# Side-chain changes in a minibinder against an archaeal acetyltransferase

Target, an archaeal acetyltransferase or one domain of it: MHAKTYVAKPIVAASLKGELVVVKRQLSFYGDIDPEKGLLKLNSKTISIKGKILAFPYSSGSTVGSYIIFRMKKLGTNPKAMITLKAEPIVIIGCLIARIPLFHKVNPRFFTENSTGYFVNIKTINEKTIIETVPGEPL

Starting binder, 68 residues: MEETLEEALKQLIKYLEEHREQVEKFLLSEENMKDLFKELDDYDDENEDTEFFKEIIIELREYVKKNR

Modelled complex:
Amino acid sequence: MHAKTYVAKPIVAASLKGELVVVKRQLSFYGDIDPEKGLLKLNSKTISIKGKILAFPYSSGSTVGSYIIFRMKKLGTNPKAMITLKAEPIVIIGCLIARIPLFHKVNPRFFTENSTGYFVNIKTINEKTIIETVPGEPL
Amino acid sequence: MEETLEEALKQLIKYLEEHREQVEKFLLSEENMKDLFKELDDYDDENEDTEFFKEIIIELREYVKKNR
Repeated sequence: MHAKTYVAKPIVAASLKGELVVVKRQLSFYGDIDPEKGLLKLNSKTISIKGKILAFPYSSGSTVGSYIIFRMKKLGTNPKAMITLKAEPIVIIGCLIARIPLFHKVNPRFFTENSTGYFVNIKTINEKTIIETVPGEPL
Repeated sequence: MEETLEEALKQLIKYLEEHREQVEKFLLSEENMKDLFKELDDYDDENEDTEFFKEIIIELREYVKKNR
């Protein structure tokens, strides 16, 4: 029950909270995500990302990834927000067009200190975002 | 997502300017655009959605070119 706190920079700003899905290796929007169902294939598991906060360290370079992000929003299967180390242009463009909250420049330890199923509280004031994570729901 | 193209572009341009250096090179790359549009054309789902997405990309490219 020990909360952890991180600083991040918003690209598409928001204050929100939700359940965390953590990808600990490269995410392929084209290869790993079923946009029709909002499902992520992670190792041998399939995990719903619909309405959850998706964290990944970096993505592949596939240009269609921006459209897949847009497609998920169109279908209502999109994550509530995304967190990454350094947002790539494809992800930025997709999240801008789809209006999906996107935060980057978190400390890399975010990905060793957090797991899928944790809960996240995100508060953005101006150009600064504070991300708080807990193994259970925050108070 | 059912905003007019004009309303969508107004908000997008605001965000784009905040992150211009991170996305400008991608938007101005003819190779990236050719790859993207080819992949969109090959995508057999919802023609109207792919065409709307293309229009947004084209307008963002034109904005960036005009305001270099």

The target site was mostly helical. One stretch carried Thr63, Val64, Tyr67, Phe70, Arg71 and Lys74, and another carried Pro89, Ile90, Ile92, Ile93, Leu96 and Ile97. Nearby lay Arg99, on a loop, and Ile11, on a strand.

All structures and outcomes here came from computation, with nothing measured in an assay. Each variant was made from the working design, meaning the best so far, and compared with it.

## p.Ala8Val/p.Glu18Ala/p.Phe26His

This variant was predicted to be a much weaker binder. Binder Phe26, in helix 2, had rested against target Thr63, Pro89, Ile90 and Ile93, a largely nonpolar patch that polar histidine may suit poorly. Binder Ala8 had grazed target Arg99, and binder Glu18 had sat near the like-charged target Glu127. The variant could not be placed reliably, so its contacts offered no explanation.

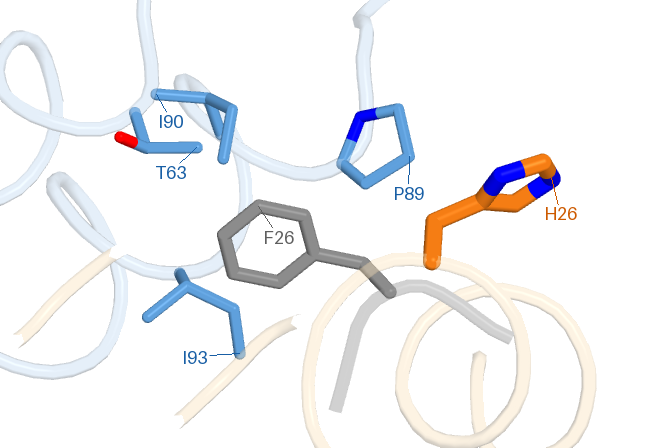
The p.Phe26His change beside target Thr63, Pro89, Ile90 and Ile93, with the old side chain gray, the new one orange and target residues blue. In every panel, a dashed line is a polar contact in that particular model; a bond that most other predictions lack is treated as absent in the text.

## p.Tyr43Phe/p.Asp45Glu/p.Glu46Gln

The model had this variant binding about equally well. Without its hydroxyl, the binder's ring at 43 still met target Tyr67 and also reached Tyr30 and Ile68, suggesting the hydroxyl was dispensable. Binder loop positions 45 and 46 made no lasting contact before or after. The working design stayed.

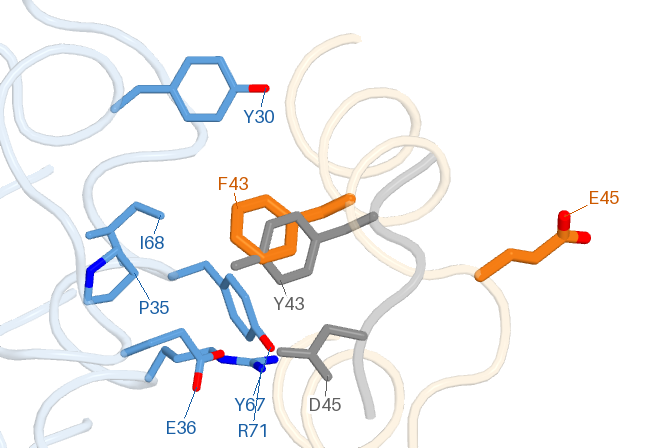
The p.Tyr43Phe/p.Asp45Glu changes with target Tyr30, Tyr67, Ile68 and Arg71.

## p.Glu3Asp/p.Phe26His/p.Asp49Leu

Taking on these changes meant a large predicted loss of binding. Binder Glu3 had formed a salt bridge with target Arg99, and binder Asp49 with target Arg71 and Lys74, pairings that leucine cannot make. Again no reliable placement emerged, which cast suspicion on the shared His26.

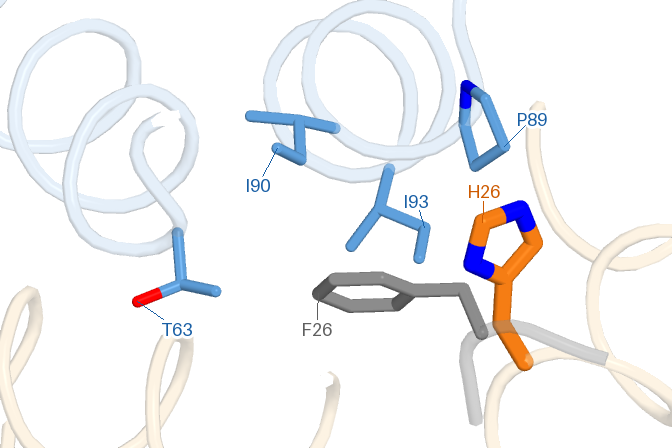
The p.Phe26His change, laid onto the earlier design's pose, with target Thr63, Pro89, Ile90 and Ile93.

## p.Asn32Leu/p.Leu36Met/p.Thr50Val

These changes yielded a binder predicted to grip more firmly, and it became the working design. Binder Met36 lay against target Thr63 as leucine had, while Leu32 gave up asparagine's faint contact there. Binder Val50 stayed on target Tyr67, trading threonine's hydroxyl for a methyl that may suit an aromatic face better. Binder Glu39 lost a hydrogen bond to the target Val64 backbone. No single change could be credited.

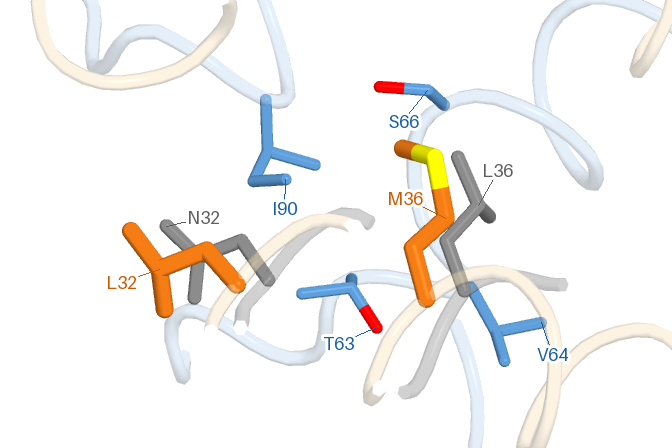
The p.Leu36Met/p.Asn32Leu changes with target Thr63, Val64, Ser66 and Ile90.

## p.Gln11Gly

This variant was a stronger predicted binder and was carried forward. Binder Gln11, in the loop before helix 2, gave up a hydrogen bond to target Arg99, but binder Ala8 gained a backbone hydrogen bond to that arginine, and binder Leu60 reached target Ile97. Glycine's flexibility perhaps let the neighbouring backbone settle closer.

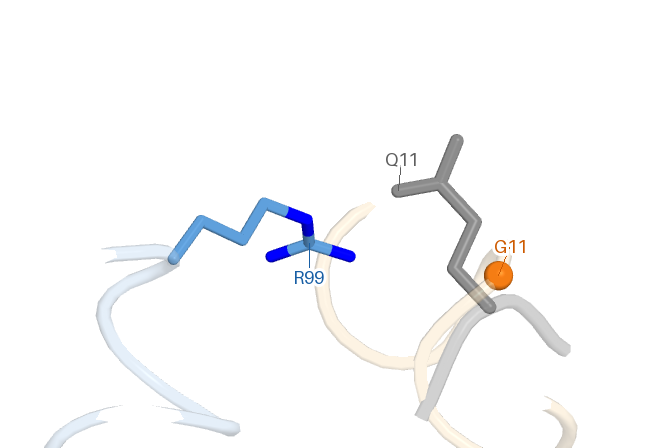
The p.Gln11Gly change with target Arg99.

## p.Lys10Trp/p.Val23Ile/p.Val50Tyr

This variant bound worse in the model and was set aside. Binder Ile23 kept valine's contacts with target Ile92 and Ile93, and binder Tyr50 remained on target Tyr67. However, binder positions 8 and 10 both lost their backbone hydrogen bonds to target Arg99, possibly because bulky tryptophan disturbed the loop.

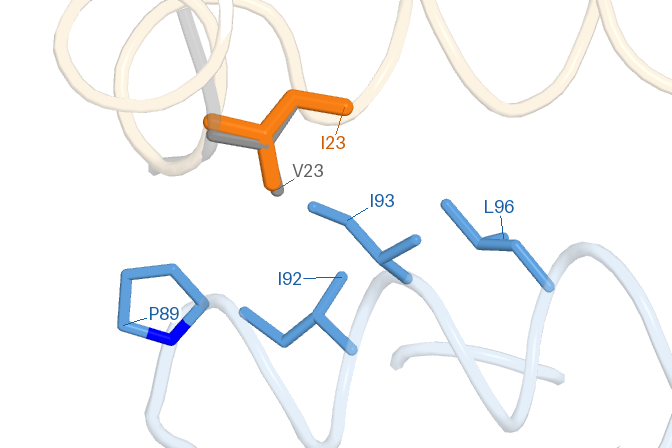
The p.Val23Ile change with target Pro89, Ile92, Ile93 and Leu96.

## p.Leu16Gln/p.Phe26Ile

With these changes the binder was expected to lose affinity, so neither was kept. Binder Ile26 reached target Pro89 and Ile93 but no longer Thr63 or Ile90, suggesting that this patch needed the ring's breadth as well as nonpolar character. Binder Gln16 lost leucine's light touch on target Leu96, and binder Leu12 slipped off target Ile97.

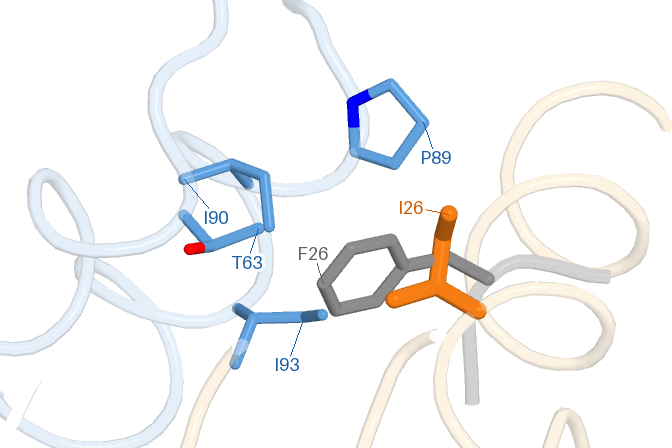
The p.Phe26Ile change with target Thr63, Pro89, Ile90 and Ile93.

## p.Glu3Asp/p.Glu39Asp

Shortening these two acids gave a firmer predicted grip and a new working design. Binder Asp39, in helix 3, kept the hydrogen bond to target Thr63, perhaps with less side-chain motion to restrain. Binder Glu3 had by then lacked a stable partner, whereas Asp3 brushed target Lys74, and binder Met1 settled onto target Phe70 and Lys74. Either change could have been responsible.

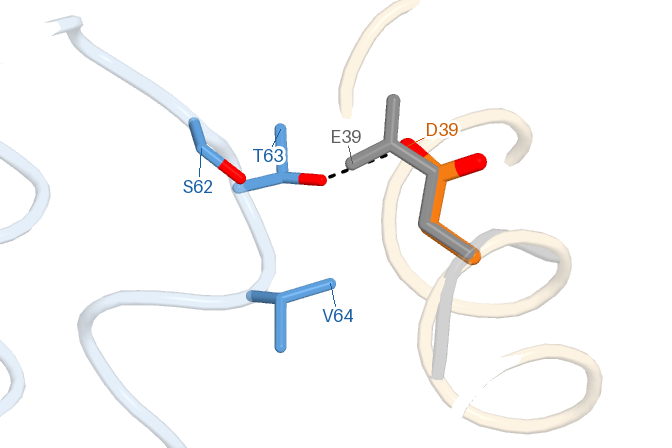
The p.Glu39Asp change with target Ser62, Thr63 and Val64.

## p.Leu16Val/p.Leu27Val/p.Val50Ser

This variant was computed to be a far weaker binder. The shorter binder valines at 16 and 27 fell away from target Leu96 and Ile93, respectively. Binder Ser50 still met target Tyr67 but offered less nonpolar surface. Both backbone bonds to target Arg99 also vanished, consistent with a loosened fit.

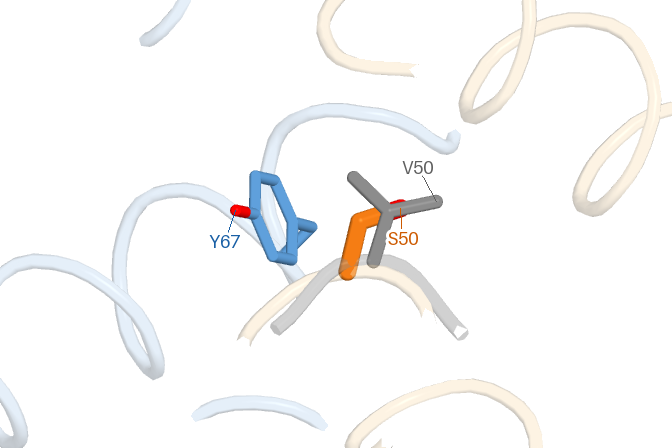
The p.Val50Ser change with target Tyr67.

## p.Leu16Phe

This variant was predicted to bind worse. Binder position 16 only skimmed target Leu96 with either side chain, so the contacts did not explain the loss. The ring may have fitted poorly within the binder itself.

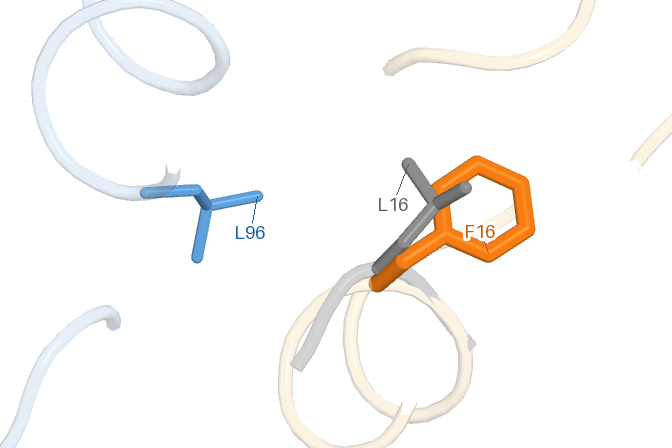
The p.Leu16Phe change with target Leu96.

## p.Gln22Asp/p.Phe26His/p.Asp35Lys

Adopting these changes would have cost a great deal of predicted binding. Binder His26 met target Pro89 and Ile90 but lost Thr63 and Ile93. Binder Asp22 left target Ile92 and merely grazed Pro89, while binder position 35 stayed marginal at target Thr63. Histidine at 26 had now accompanied a large drop in each of its appearances, though never alone.

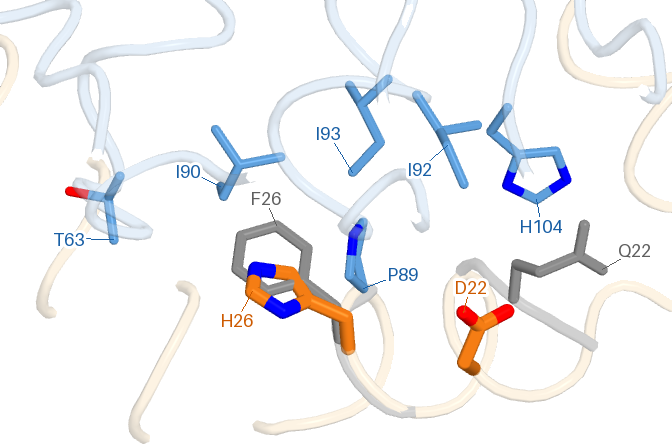
The p.Phe26His/p.Gln22Asp changes with target Thr63, Pro89, Ile90, Ile92 and Ile93.

## p.Val23Ile/p.Asp39Glu/p.Phe52Leu

The resulting binder gripped far less firmly in the model. Binder Ile23 lost target Ile92 and Ile93, although isoleucine had held them in an earlier variant. Binder Glu39 kept the bond to target Thr63 and added contact with Val64. Binder Leu52 still touched target Phe70, but without ring-to-ring packing, and binder Met1 left that area. The blame could not be divided.

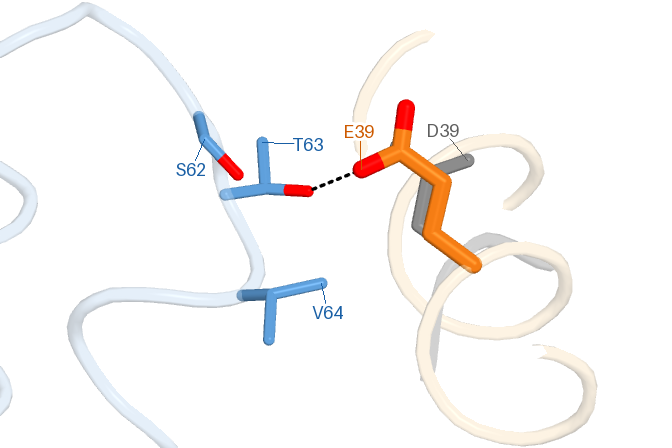
The p.Asp39Glu change with target Ser62, Thr63 and Val64.

## p.His19Ser

This variant was an equivalent binder by prediction, and the working design stayed. Binder His19 had leaned on target Ile11 and hydrogen-bonded to its backbone, whereas serine only brushed target Ile11 and Ile92. New contacts, binder Tyr15 with target Val12 and binder Leu12 with target Arg99, may have compensated.

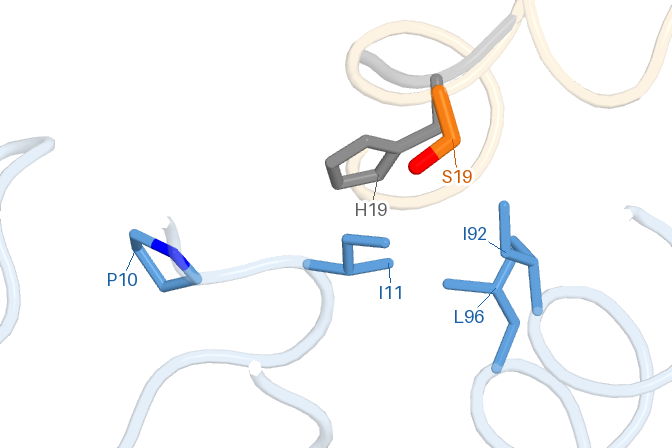
The p.His19Ser change with target Pro10, Ile11, Ile92 and Leu96.

## p.Ala8Val/p.Glu18Ala

The model had this variant binding worse. Binder position 18 had no stable contact either way, but positions 8 and 10 lost their backbone bonds to target Arg99. Branched valine, less comfortable in a helix than alanine, may have shifted this segment.

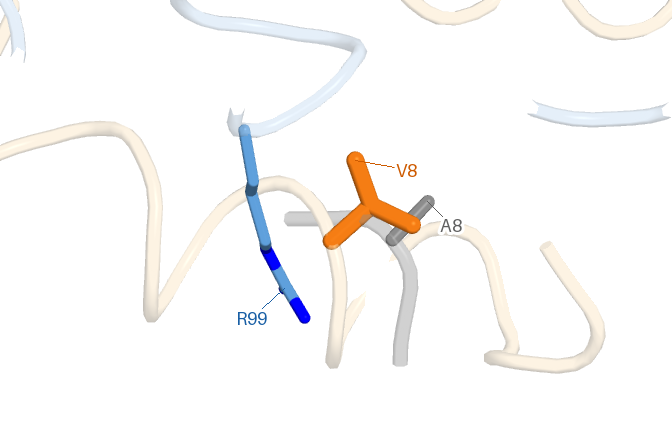
The p.Ala8Val change with target Arg99.

## p.Leu16Met/p.Leu40Ile/p.Val50Trp

These changes brought a predicted loss of binding. Binder Met16 remained marginal at target Leu96. Binder Ile40 added target Val64 to its Tyr67 contact, and binder Trp50 added a backbone hydrogen bond with target Tyr67. Yet binder Asp49 lost its salt bridge to target Lys74, perhaps displaced by its large new neighbour.

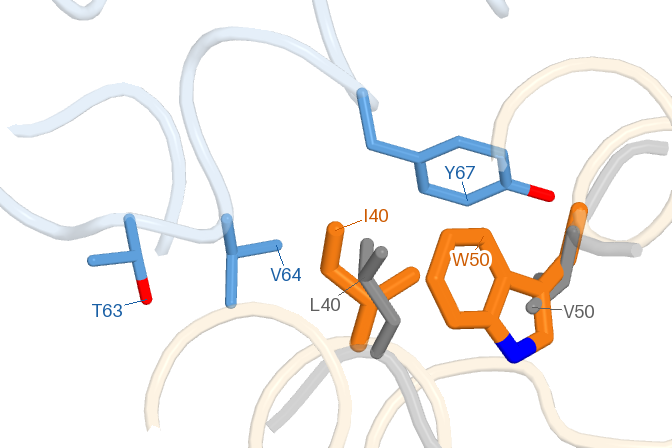
The p.Leu40Ile/p.Val50Trp changes with target Thr63, Val64 and Tyr67.

## p.Leu12Met

This single change gave a much looser predicted grip. Binder Met12 touched target Leu96 and Ile97 just as leucine had, but binder Met1 left target Phe70 and Lys74, and the backbone bond to target Arg99 from binder Lys10 gave way to one from Glu7. Leucine's branched shape plausibly helped seat the binder's N-terminal region.

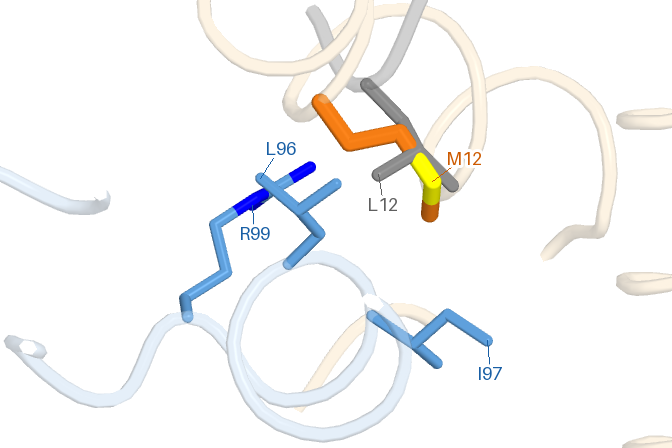
The p.Leu12Met change with target Leu96, Ile97 and Arg99.

## p.Met36Leu/p.Asp39Glu/p.Val50Thr

This variant, restoring three starting residues, was a weaker predicted binder. Binder Leu36 gained a backbone hydrogen bond with target Thr63, but binder Glu39 lost its bond there and rested on target Val64. Binder Thr50 stayed on target Tyr67. Binder Val23, Phe26 and Leu27 lost target Ile92, Pro89 and Ile93, respectively, suggesting that helix 2 had shifted.

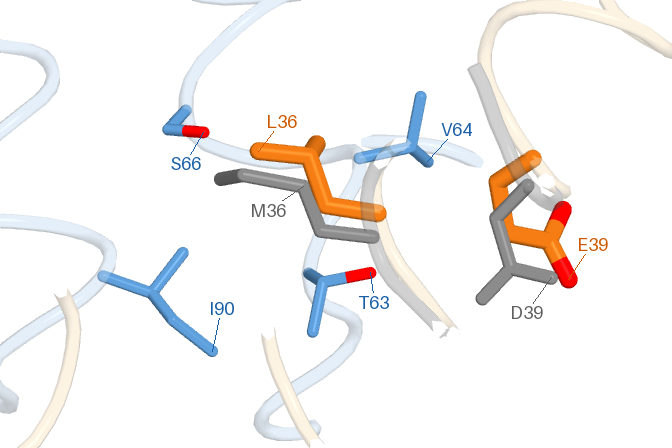
The p.Met36Leu/p.Asp39Glu changes with target Thr63, Val64, Ser66 and Ile90.

## p.Ala8Glu/p.Phe53Tyr

This variant was predicted to bind far worse. Binder Glu8 kept the backbone bond to target Arg99. Binder Tyr53 retained phenylalanine's contacts with target Ser66, Tyr67, Phe70 and Ile97, and added a hydrogen bond to Ser66. That bond may not have repaid burying a hydroxyl, though Glu8 could also have contributed. Binder Met1 lost target Phe70 and Lys74.

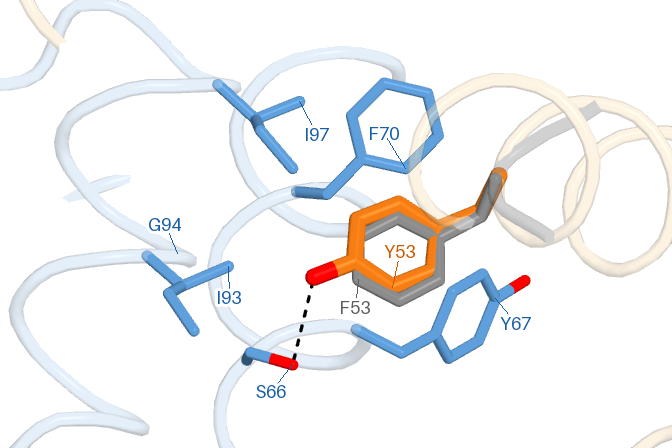
The p.Phe53Tyr change with target Ser66, Tyr67, Phe70, Ile93 and Ile97.

## p.His19Thr/p.Met36His

Accepting these changes would have meant a steep fall in modelled binding. Binder Thr19 touched target Ile11 and Ile92 without histidine's hydrogen bond, while binder His36 stayed on target Thr63 and bonded to its backbone. Since serine at 19 had been tolerated, polar His36 was the likelier cause, although threonine's branching could have mattered too.

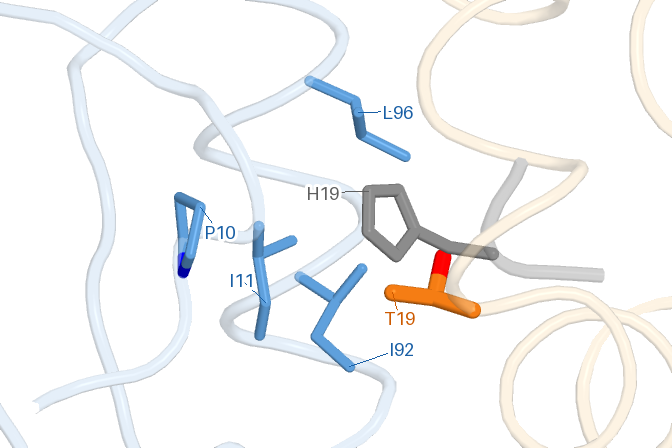
The p.His19Thr change with target Pro10, Ile11, Ile92 and Leu96.

## The final design and what the target wants

The best design carried p.Glu3Asp/p.Gln11Gly/p.Asn32Leu/p.Leu36Met/p.Glu39Asp/p.Thr50Val. It had a confidently modelled interface and was predicted to bind far better than the start.

Final sequence: MEDTLEEALKGLIKYLEEHREQVEKFLLSEELMKDMFKDLDDYDDENEDVEFFKEIIIELREYVKKNR

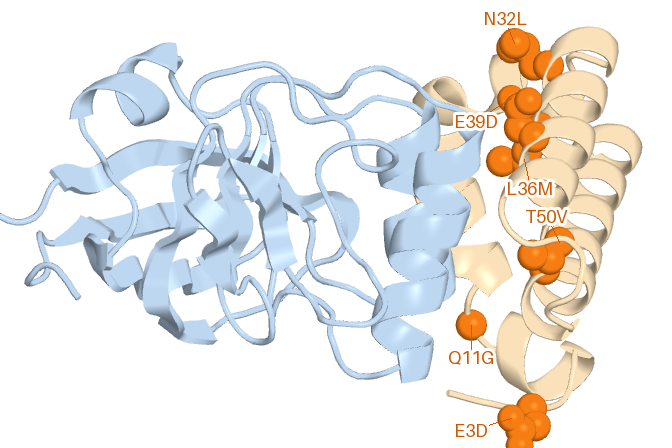
The whole final complex, with the target pale blue, the binder pale orange and side chains that differ from the start as orange spheres.

The predictions favored a closely fitted nonpolar core. Binder Leu12, Val23, Phe26 and Leu27 covered the target stretch from Pro89 to Ile97. Binder Leu40, Val50, Phe52, Phe53 and an aromatic ring at 43 gathered around target Tyr67 and Phe70, with binder Met36 on target Thr63.

At the rim, they favored binder Ala8 and Gly11, with backbone bonds from positions 8 and 10 to target Arg99. Binder Asp39 bonded to target Thr63, and binder Asp44 and Asp49 supplied negative charge near target Arg71 and Lys74. Binder position 19 tolerated serine.

The clearest things to avoid, tested singly, were methionine at binder position 12 and phenylalanine at 16. Grouped changes also argued against replacing Phe26, putting histidine at 36 or tyrosine at 53, and making position 50 bulky or polar. Extra hydrogen bonds often came with weaker predicted binding, so the fit of the nonpolar side chains appeared to matter more.